# Exploring a minibinder's interface with a bacterial cation-binding protein

Our target was a bacterial cation-binding protein, or possibly one domain of it. Its binding site lay mostly on helices, where aliphatic and aromatic side chains mixed with charged ones, and took in loops at both ends of the chain.

The target sequence: MRTSGVPEAHHGKEEDILFAELDGRGLSIDDRPMMDELVADHVYSRRLVGGVAEANERYRLGDEDARAIVVARLRELRDFYPGHIETEDKVFFPAARAYFTDEEEARLLERFREFDMTMIHRRYAAFVEELEQWH

We began with this 67-residue minibinder: SYYVFAVSDEDIDVVEKALKNGNDVDFFLFFLVLADVFIPADFDSDSSSSEESISYIKRVARKRLSR

Here is the predicted structure of the unmutated complex.
């Protein structure tokens, strides 16, 4: 339940909003491979998040060895994200901005905020309600 | 502003201690997914509402695991 759709939500918005807009504008021979690499990074991170969820489920079912797997996958995510984010910030997002006017960029950012607030709000509202019922 | 997407050493320590105590780590799974969800604010700068949401999530997750 909790794990089935969540990893796809993060990479869905970048891929469905930003990368889809860039495809419509025709990425250069240099920019296309960078975007493909970022998509592969998203696949890798989705697999790590799924691995955390799977190991946690195994732990809940009595597999104590899965405890170390949960921690190991979280460490891999910690090690992975800074380099991924730096590549996006220093290389890809600056290159992507050249495909958009300032107004187009502002609209993209608003679409991202709307997507984030919708997805985060729904998941958080349910989760926070469960926690508040606890007391 | 990259703090939104970084799983910190502190976060991992909290999870590891919770697992040693036999606690569920569902809050950290949810936290981990949320760190995956946010677009880096690097496209343009101001992410204050996202920062508030992430800070709240981290506080809730830490509070639950500390019990």
């Amino acid at each position: 339940m909790r794990t089935s759709g969540v990893p796809e939500a993060h990479h869905g918005k970048e891929e469905d909003i930003l990368f889809a807009e860039l495809d419509g504008r025709g990425l250069s021979i240099d920019d296309r491979p960078m975007m493909d690499e970022l998509v592969a990074d998203h696949v890798y991170s989705r697999r790590l998040v799924g691995g955390v969820a799977e190991a946690n489920e195994r732990y809940r079912l009595g597999d104590e060895d899965a405890r170390a797997i949960v921690v190991a996958r979280l460490r891999e995510l910690r090690d992975f994200y800074p380099g991924h984010i730096e590549t996006e910030d220093k290389v890809f997002f600056p290159a992507a901005r050249a495909y958009f006017t300032d107004e187009e960029e502002a609209r993209l950012l608003e679409r991202f905020r709307e997507f984030d607030m919708t997805m985060i709000h729904r998941r958080y509202a349910a989760f926070v309600e469960e926690l508040e019922q606890w007391h | 502003s990259y703090y939104v997407f970084a799983v910190s050493d502190e976060d991992i320590d909290v999870v590891e201690k919770a697992l040693k105590n036999g606690n569920d780590v569902d809050f950290f799974l949810f936290f981990l997914v949320l760190a995956d969800v946010f677009i880096p604010a690097d496209f343009d700068s101001d992410s204050s509402s996202s920062e508030e949401s992430i800070s709240y999530i981290k506080r809730v997750a830490r509070k639950r695991l500390s019990r």

Every structure and outcome here was computed, so the effects on binding, however reasonable they sound, remain unmeasured predictions.

At the outset, the binder's first helix lay against target Leu74, Arg75 and Arg78. Its second helix reached target Val52, Tyr124 and Phe127, the following loop met target Phe93, and its third helix touched target Tyr124 and Leu131. A script chose the mutations, all in the binder, and each trial was built on and compared with the best design so far, which I'll call the reference.

## 1. I57L

We started with I57L, which left predicted binding about the same. In the third helix, leucine rested against target Tyr124 just as isoleucine had, suggesting that either branching pattern suited this contact. The starting design remained the reference.

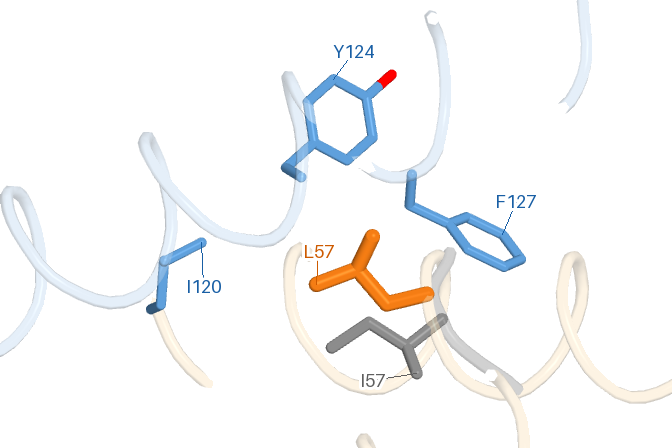
I57L is shown with target Ile120, Tyr124 and Phe127, with the old side chain in gray, the new one in orange and target residues in blue. Each close-up shows one of several predicted models, with close polar atoms joined by dashes; the text counts only contacts that most of the models share.

## 2. F38L

With F38L, in the second helix, predicted affinity was essentially unchanged. Phenylalanine had only grazed target His10 and Lys13. The pose shifted, and leucine brushed target Met119, Ile120 and Arg123 just as lightly. Neither side chain seemed to contribute much, and the mutation was not kept.

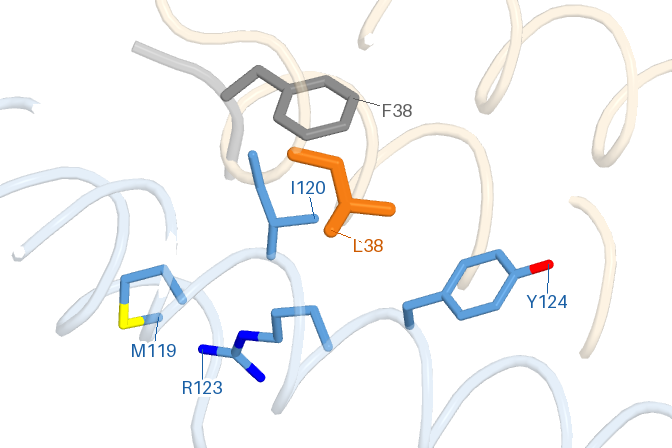
F38L is shown near target Met119, Ile120, Arg123 and Tyr124, with the old binder laid onto the new pose.

## 3. L34E

Next came L34E, and predicted binding was stronger. This second-helix leucine had leaned on target Tyr124, whereas glutamate lay against target Val6. Binder Phe31 also gained a contact with target Phe127, while some others fell away, including binder Arg64 against target Leu131.

The new charge formed no salt bridge, so the contacts offered no clear explanation, although the added aromatic packing may have helped. L34E was carried forward into the new reference.

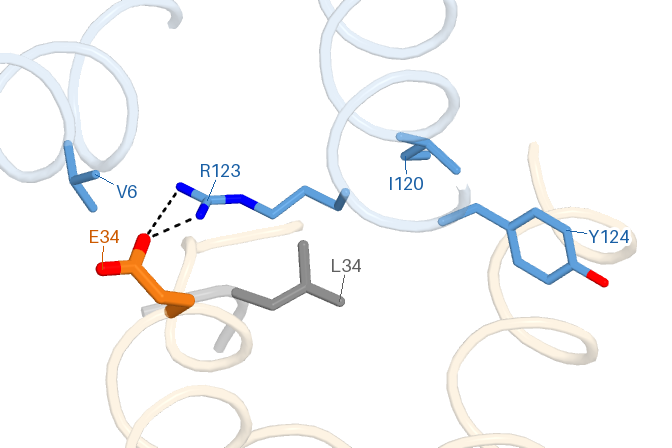
L34E is shown among target Val6, Ile120, Arg123 and Tyr124.

## 4. F43V

F43V made no appreciable difference to predicted binding. From the loop after the second helix, phenylalanine had packed against target Arg97 and Leu109, while the smaller valine merely skimmed target Arg113. New contacts, from binder Tyr3 to target His10 and binder Pro40 to target Asp116, may have offset the loss. The reference kept Phe43.

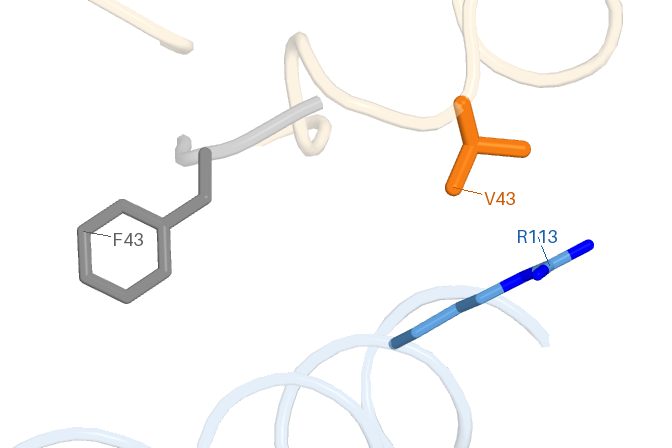
F43V appears beside target Arg113, with the old binder superimposed on the new pose.

## 5. V15T, F27W and D44E

When V15T, F27W and D44E came together, predicted affinity was lower. Threonine preserved the first helix's contact with target Leu74, though it brought a hydroxyl to a nonpolar neighbor. In the second helix, binder Phe27 had touched target Phe127, Glu130, Leu131 and Trp134, and tryptophan retained only Glu130 and Trp134. At loop position 44, faint contacts gave way to none that persisted.

The salt bridge from binder Glu16 to target Arg75 also disappeared. Poorer packing at position 27 was a plausible cause, but no mutation was tested alone here. All were discarded.

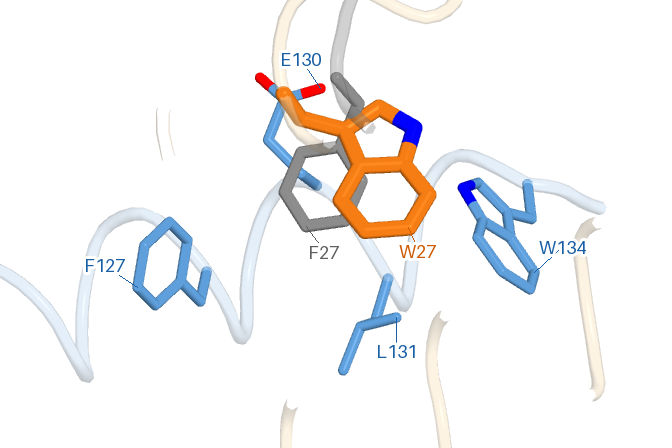
F27W is shown with target Phe127, Glu130, Leu131 and Trp134.

## 6. F43A

Predicted binding held steady with F43A. Alanine gave up the ring's packing against target Arg97 and Leu109 and found no lasting partner, while binder Tyr3 again reached target His10. Together with the valine result, this suggested that the reference did not depend on a large side chain here. The mutation was not retained.

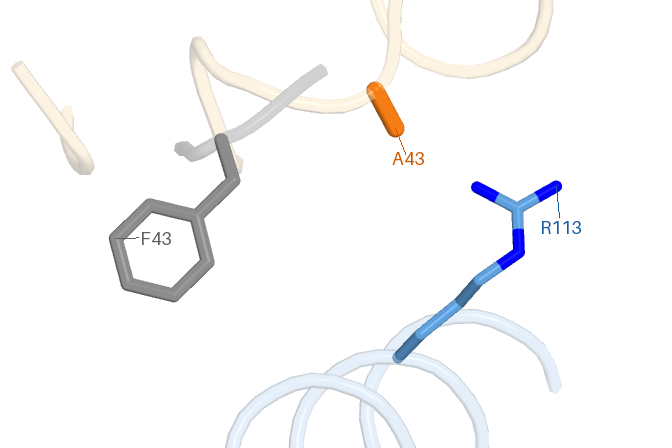
F43A appears near target Arg113, with the old binder overlaid on the new pose.

## 7. V7Y, F31L and F38E

The combination of V7Y, F31L and F38E left predicted affinity much as it was. At loop position 7, tyrosine kept valine's contacts with target Leu74 and Arg78 and added a hydrogen bond to the Leu74 backbone. Binder Leu31 still met target Phe127, but binder Glu38 lost the phenylalanine's packing against target His10, His84 and Ile85.

The pose shifted, bringing binder Pro40 and Phe43 against target Ile120. Gains and losses may have canceled, and the reference stood.

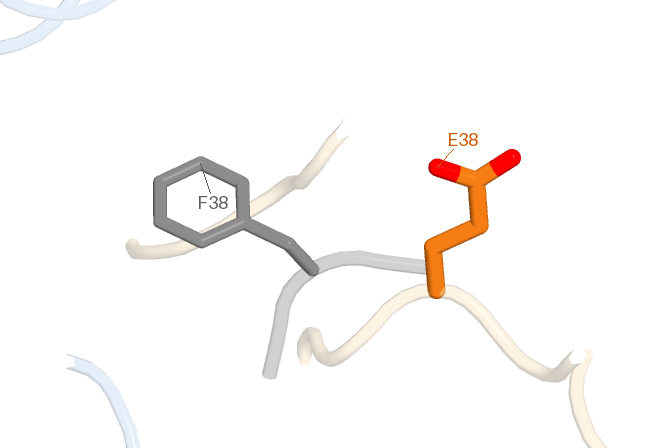
F38E is shown with the old binder laid onto the new pose and no target residue close enough to draw.

## 8. D26E, S53T and A61L

After D26E, S53T and A61L, predicted binding was about unchanged. At position 26, in the second helix, the longer acid kept the salt bridge to target Arg60 but exchanged a hydrogen bond to target Asn56 for one to the backbone of target Met1. In the third helix, threonine touched target Tyr124 as serine had, and leucine reached target Leu131 where alanine had only brushed target Trp134.

Meanwhile, binder Phe27 lost contact with target Phe127. The added packing brought no net benefit, and none of these mutations was kept.

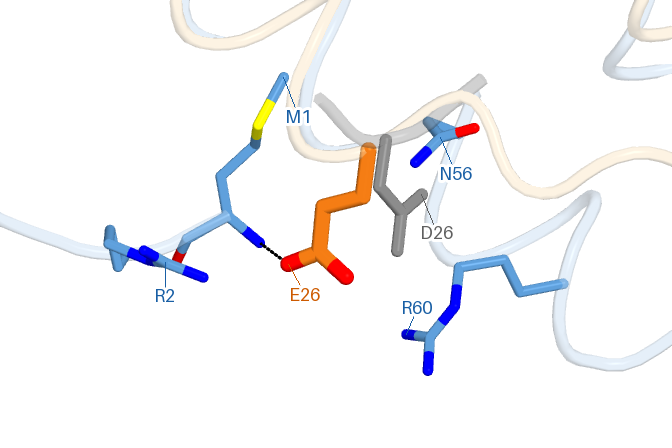
D26E is shown with target Met1, Arg2, Asn56 and Arg60.

## 9. E34W

E34W gave higher predicted affinity. Where glutamate had touched target Val6, tryptophan spread across target Ile120, Arg123, Tyr124 and Phe127. The pose shifted, with binder Phe30 taking up target Val6 and binder Ile39 settling against target Tyr81 and Ile85.

Think of what an indole offers: a broad, flat surface that can meet aromatic rings, aliphatic groups and the long stem of an arginine. It probably covered this patch better than either glutamate or the original leucine. The Trp34 design became the reference.

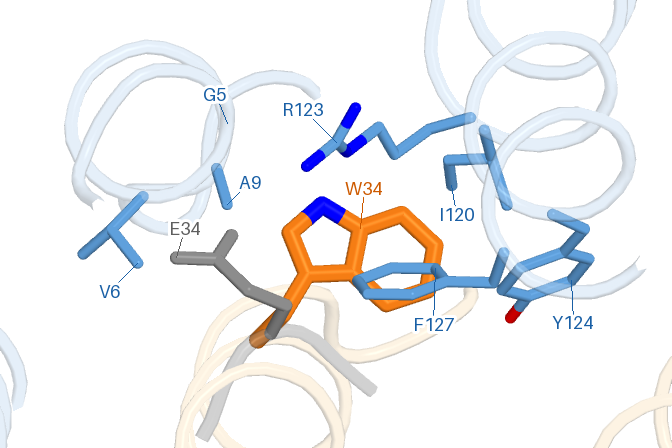
E34W is shown with target residues including Val6, Ile120, Arg123, Tyr124 and Phe127.

## 10. R64K

Predicted binding was no different to speak of with R64K. Near the end of the third helix, arginine had packed against target Trp134 and His135 and hydrogen-bonded to their backbones. Lysine kept both interactions with target Trp134 and also touched target Leu131. Either long, positive side chain apparently served, and Arg64 stayed in the binder.

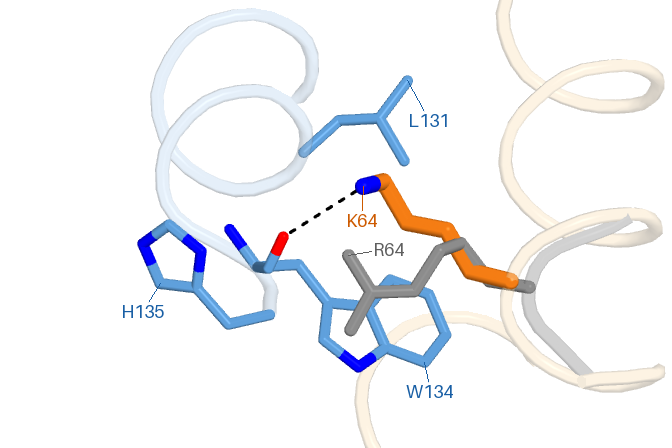
R64K is shown beside target Leu131, Trp134 and His135.

## 11. I12L, F38S and A61P

With I12L, F38S and A61P, predicted binding was far weaker. In the reference, binder Ile12 had sat against target Leu74, Arg75 and Arg78, binder Phe38 against target Ala9 and Phe115, and binder Ala61 against target Trp134.

The variant could not be placed reliably on the target, so we had no new contacts to compare. Proline may have disrupted the third helix, and serine removed an aromatic surface, but the three effects could not be separated. The set was dropped.

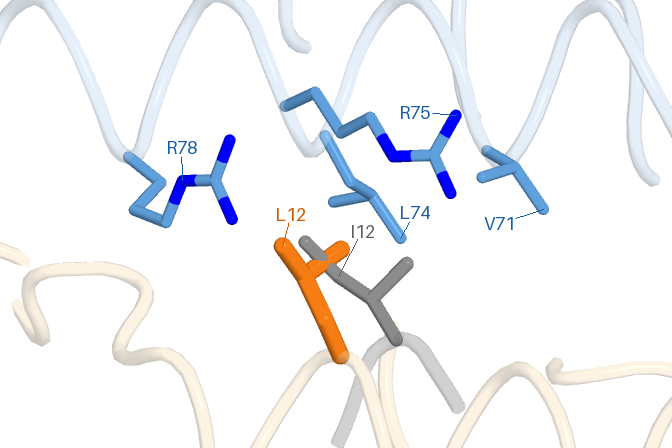
I12L is shown with target Val71, Leu74, Arg75 and Arg78.

## 12. F27T

F27T, on its own, greatly reduced predicted binding. Threonine still touched target Phe127 and Glu130, and it even made hydrogen bonds to target Arg2 and Glu130. What it lost was the ring's reach to target Leu131 and Trp134.

The polar bonds apparently could not replace that nonpolar packing. Recall that tryptophan at this position had also lost target Leu131, which suggested that shape mattered as well as size. The reference kept Phe27.

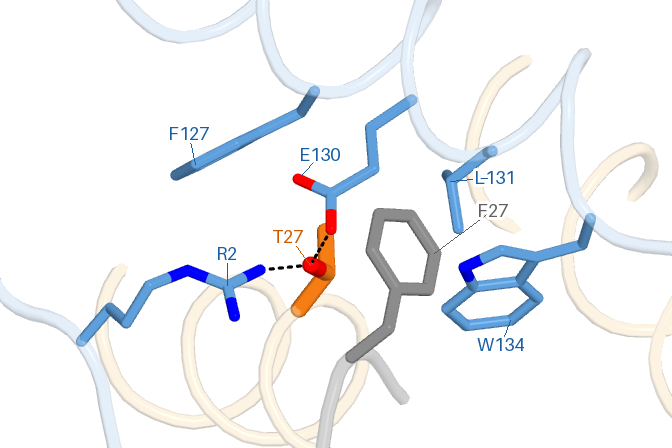
F27T is shown among target Arg2, Phe127, Glu130, Leu131 and Trp134.

## 13. W34E, V37E and P40A

Predicted affinity was lower after W34E, V37E and P40A. Binder Glu34 formed a salt bridge with target Arg123 but surrendered tryptophan's broad packing. One helical turn along, valine had rested on target Ala9 and His10, while glutamate made only glancing contacts. In the loop, alanine reached target Glu14, where proline had lacked a steady partner.

The result agreed with the earlier preference for tryptophan over glutamate at position 34, although the other mutations may have contributed. None was carried forward.

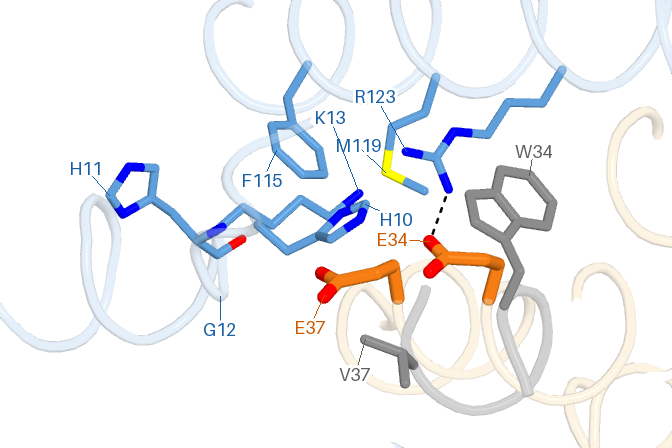
W34E and V37E are shown with target residues including His10, Gly12, Met119 and Arg123.

## 14. I54S

For I54S, predicted binding was much weaker. This third-helix isoleucine had packed against target Tyr124, and serine held no stable contact. The pose shifted, separating binder Phe27 from target Trp134 and binder Trp34 from target Arg123, although other contacts appeared.

One reading is that the nonpolar side chain had helped position the binder's helices, so its loss was felt across the interface. The reference retained Ile54.

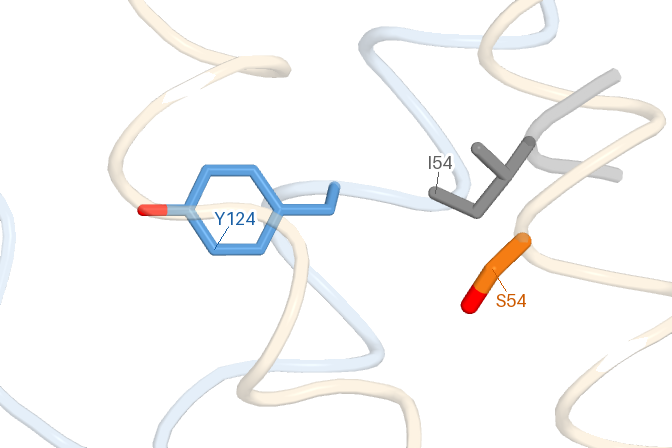
I54S is shown next to target Tyr124.

## 15. N23A

N23A sharply lowered predicted affinity. This asparagine, in the loop between the first two helices, had made only slight contact with target Tyr59, yet the alanine variant had no dependable bound arrangement.

The contacts did not explain so large an effect. Asparagine often stabilizes turns, so a structural role was possible. The mutation was rejected.

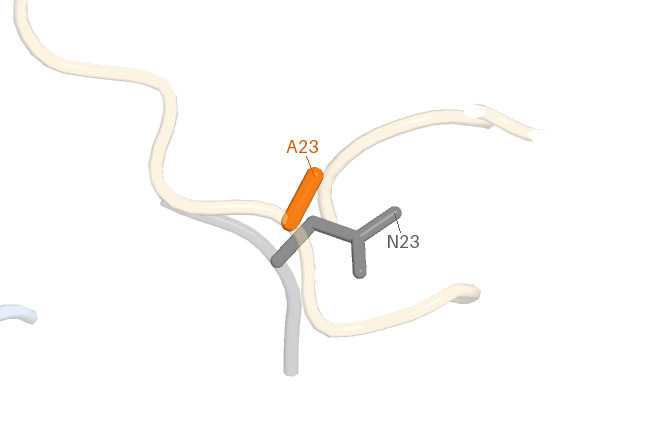
N23A is shown with no target residue near enough to draw.

## 16. D36V, V37Q and S47D

Together, D36V, V37Q and S47D improved predicted binding. In the second helix, valine replaced aspartate against target Tyr81, perhaps giving that ring a more suitable, nonpolar neighbor. At position 37, glutamine kept the contact with target Ala9 and hydrogen-bonded to the backbone of target His10. Its neutral amide can donate hydrogen bonds, which the charged glutamate tried earlier could not.

In the loop, binder Ser47 had lacked a steady contact, and aspartate now sat near target Asp116, a potentially repulsive pairing. Binder Phe43 also gained target Leu18. No single mutation could take the credit, and all three were kept.

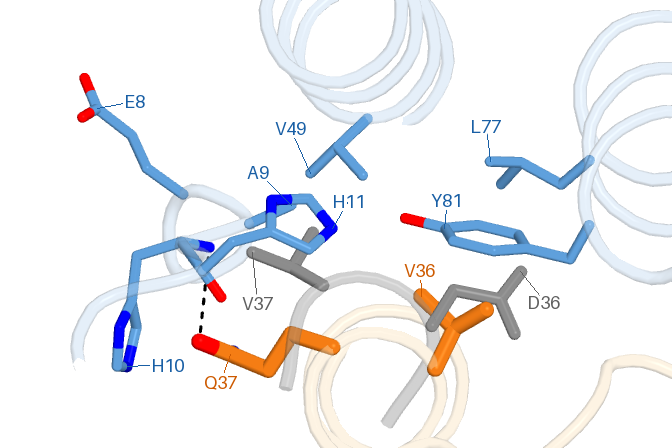
V37Q and D36V are shown with target residues including Ala9, His10, Leu77 and Tyr81.

## What the predictions favored

That last design was the best overall, with far stronger predicted binding than the start and a confidently modelled interface. It carried L34W, reached by way of glutamate, along with D36V, V37Q and S47D.

Its sequence: SYYVFAVSDEDIDVVEKALKNGNDVDFFLFFLVWAVQFIPADFDSDDSSSEESISYIKRVARKRLSR

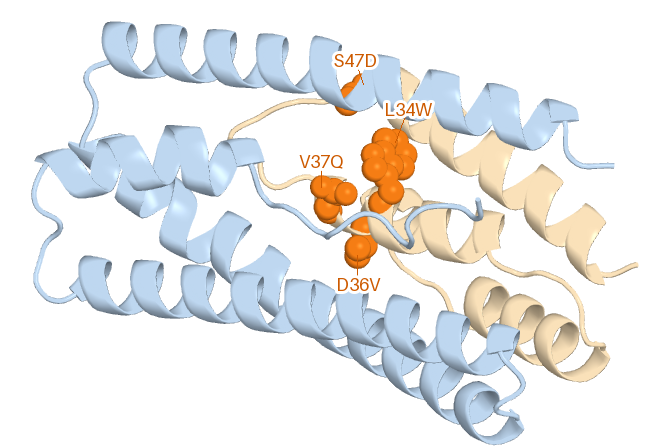
The whole final complex is shown with the target in pale blue, the binder in pale orange and the side chains that differ from the start as orange spheres.

So what did this target want from a binder? Most clearly, the predictions favored well-fitted aromatic rings along the target's stretch from Ile120 to Trp134: tryptophan at binder position 34 and phenylalanine at 27. They also favored keeping binder Ile54 and Asn23, perhaps for structural support, since neither was among the final interface contacts. Valine at binder position 36 and glutamine at 37 were favored as part of a group, with no separate evidence for Asp47.

On the other side of the site, binder Ile12, Val15, Leu19 and Leu29 covered the nonpolar surface around target Val70 and Leu74. Binder Asp9, Glu16 and Asp26 paired with target Arg78, Arg75 and Arg60, respectively, though none of these positions was tested alone. Binder positions 38, 43, 57 and 64 tolerated the single mutations tried.

The predictions argued against small polar residues at binder positions 27 and 54 and against alanine at 23. More tentatively, they discouraged proline in the third helix and giving up broad packing for a salt bridge.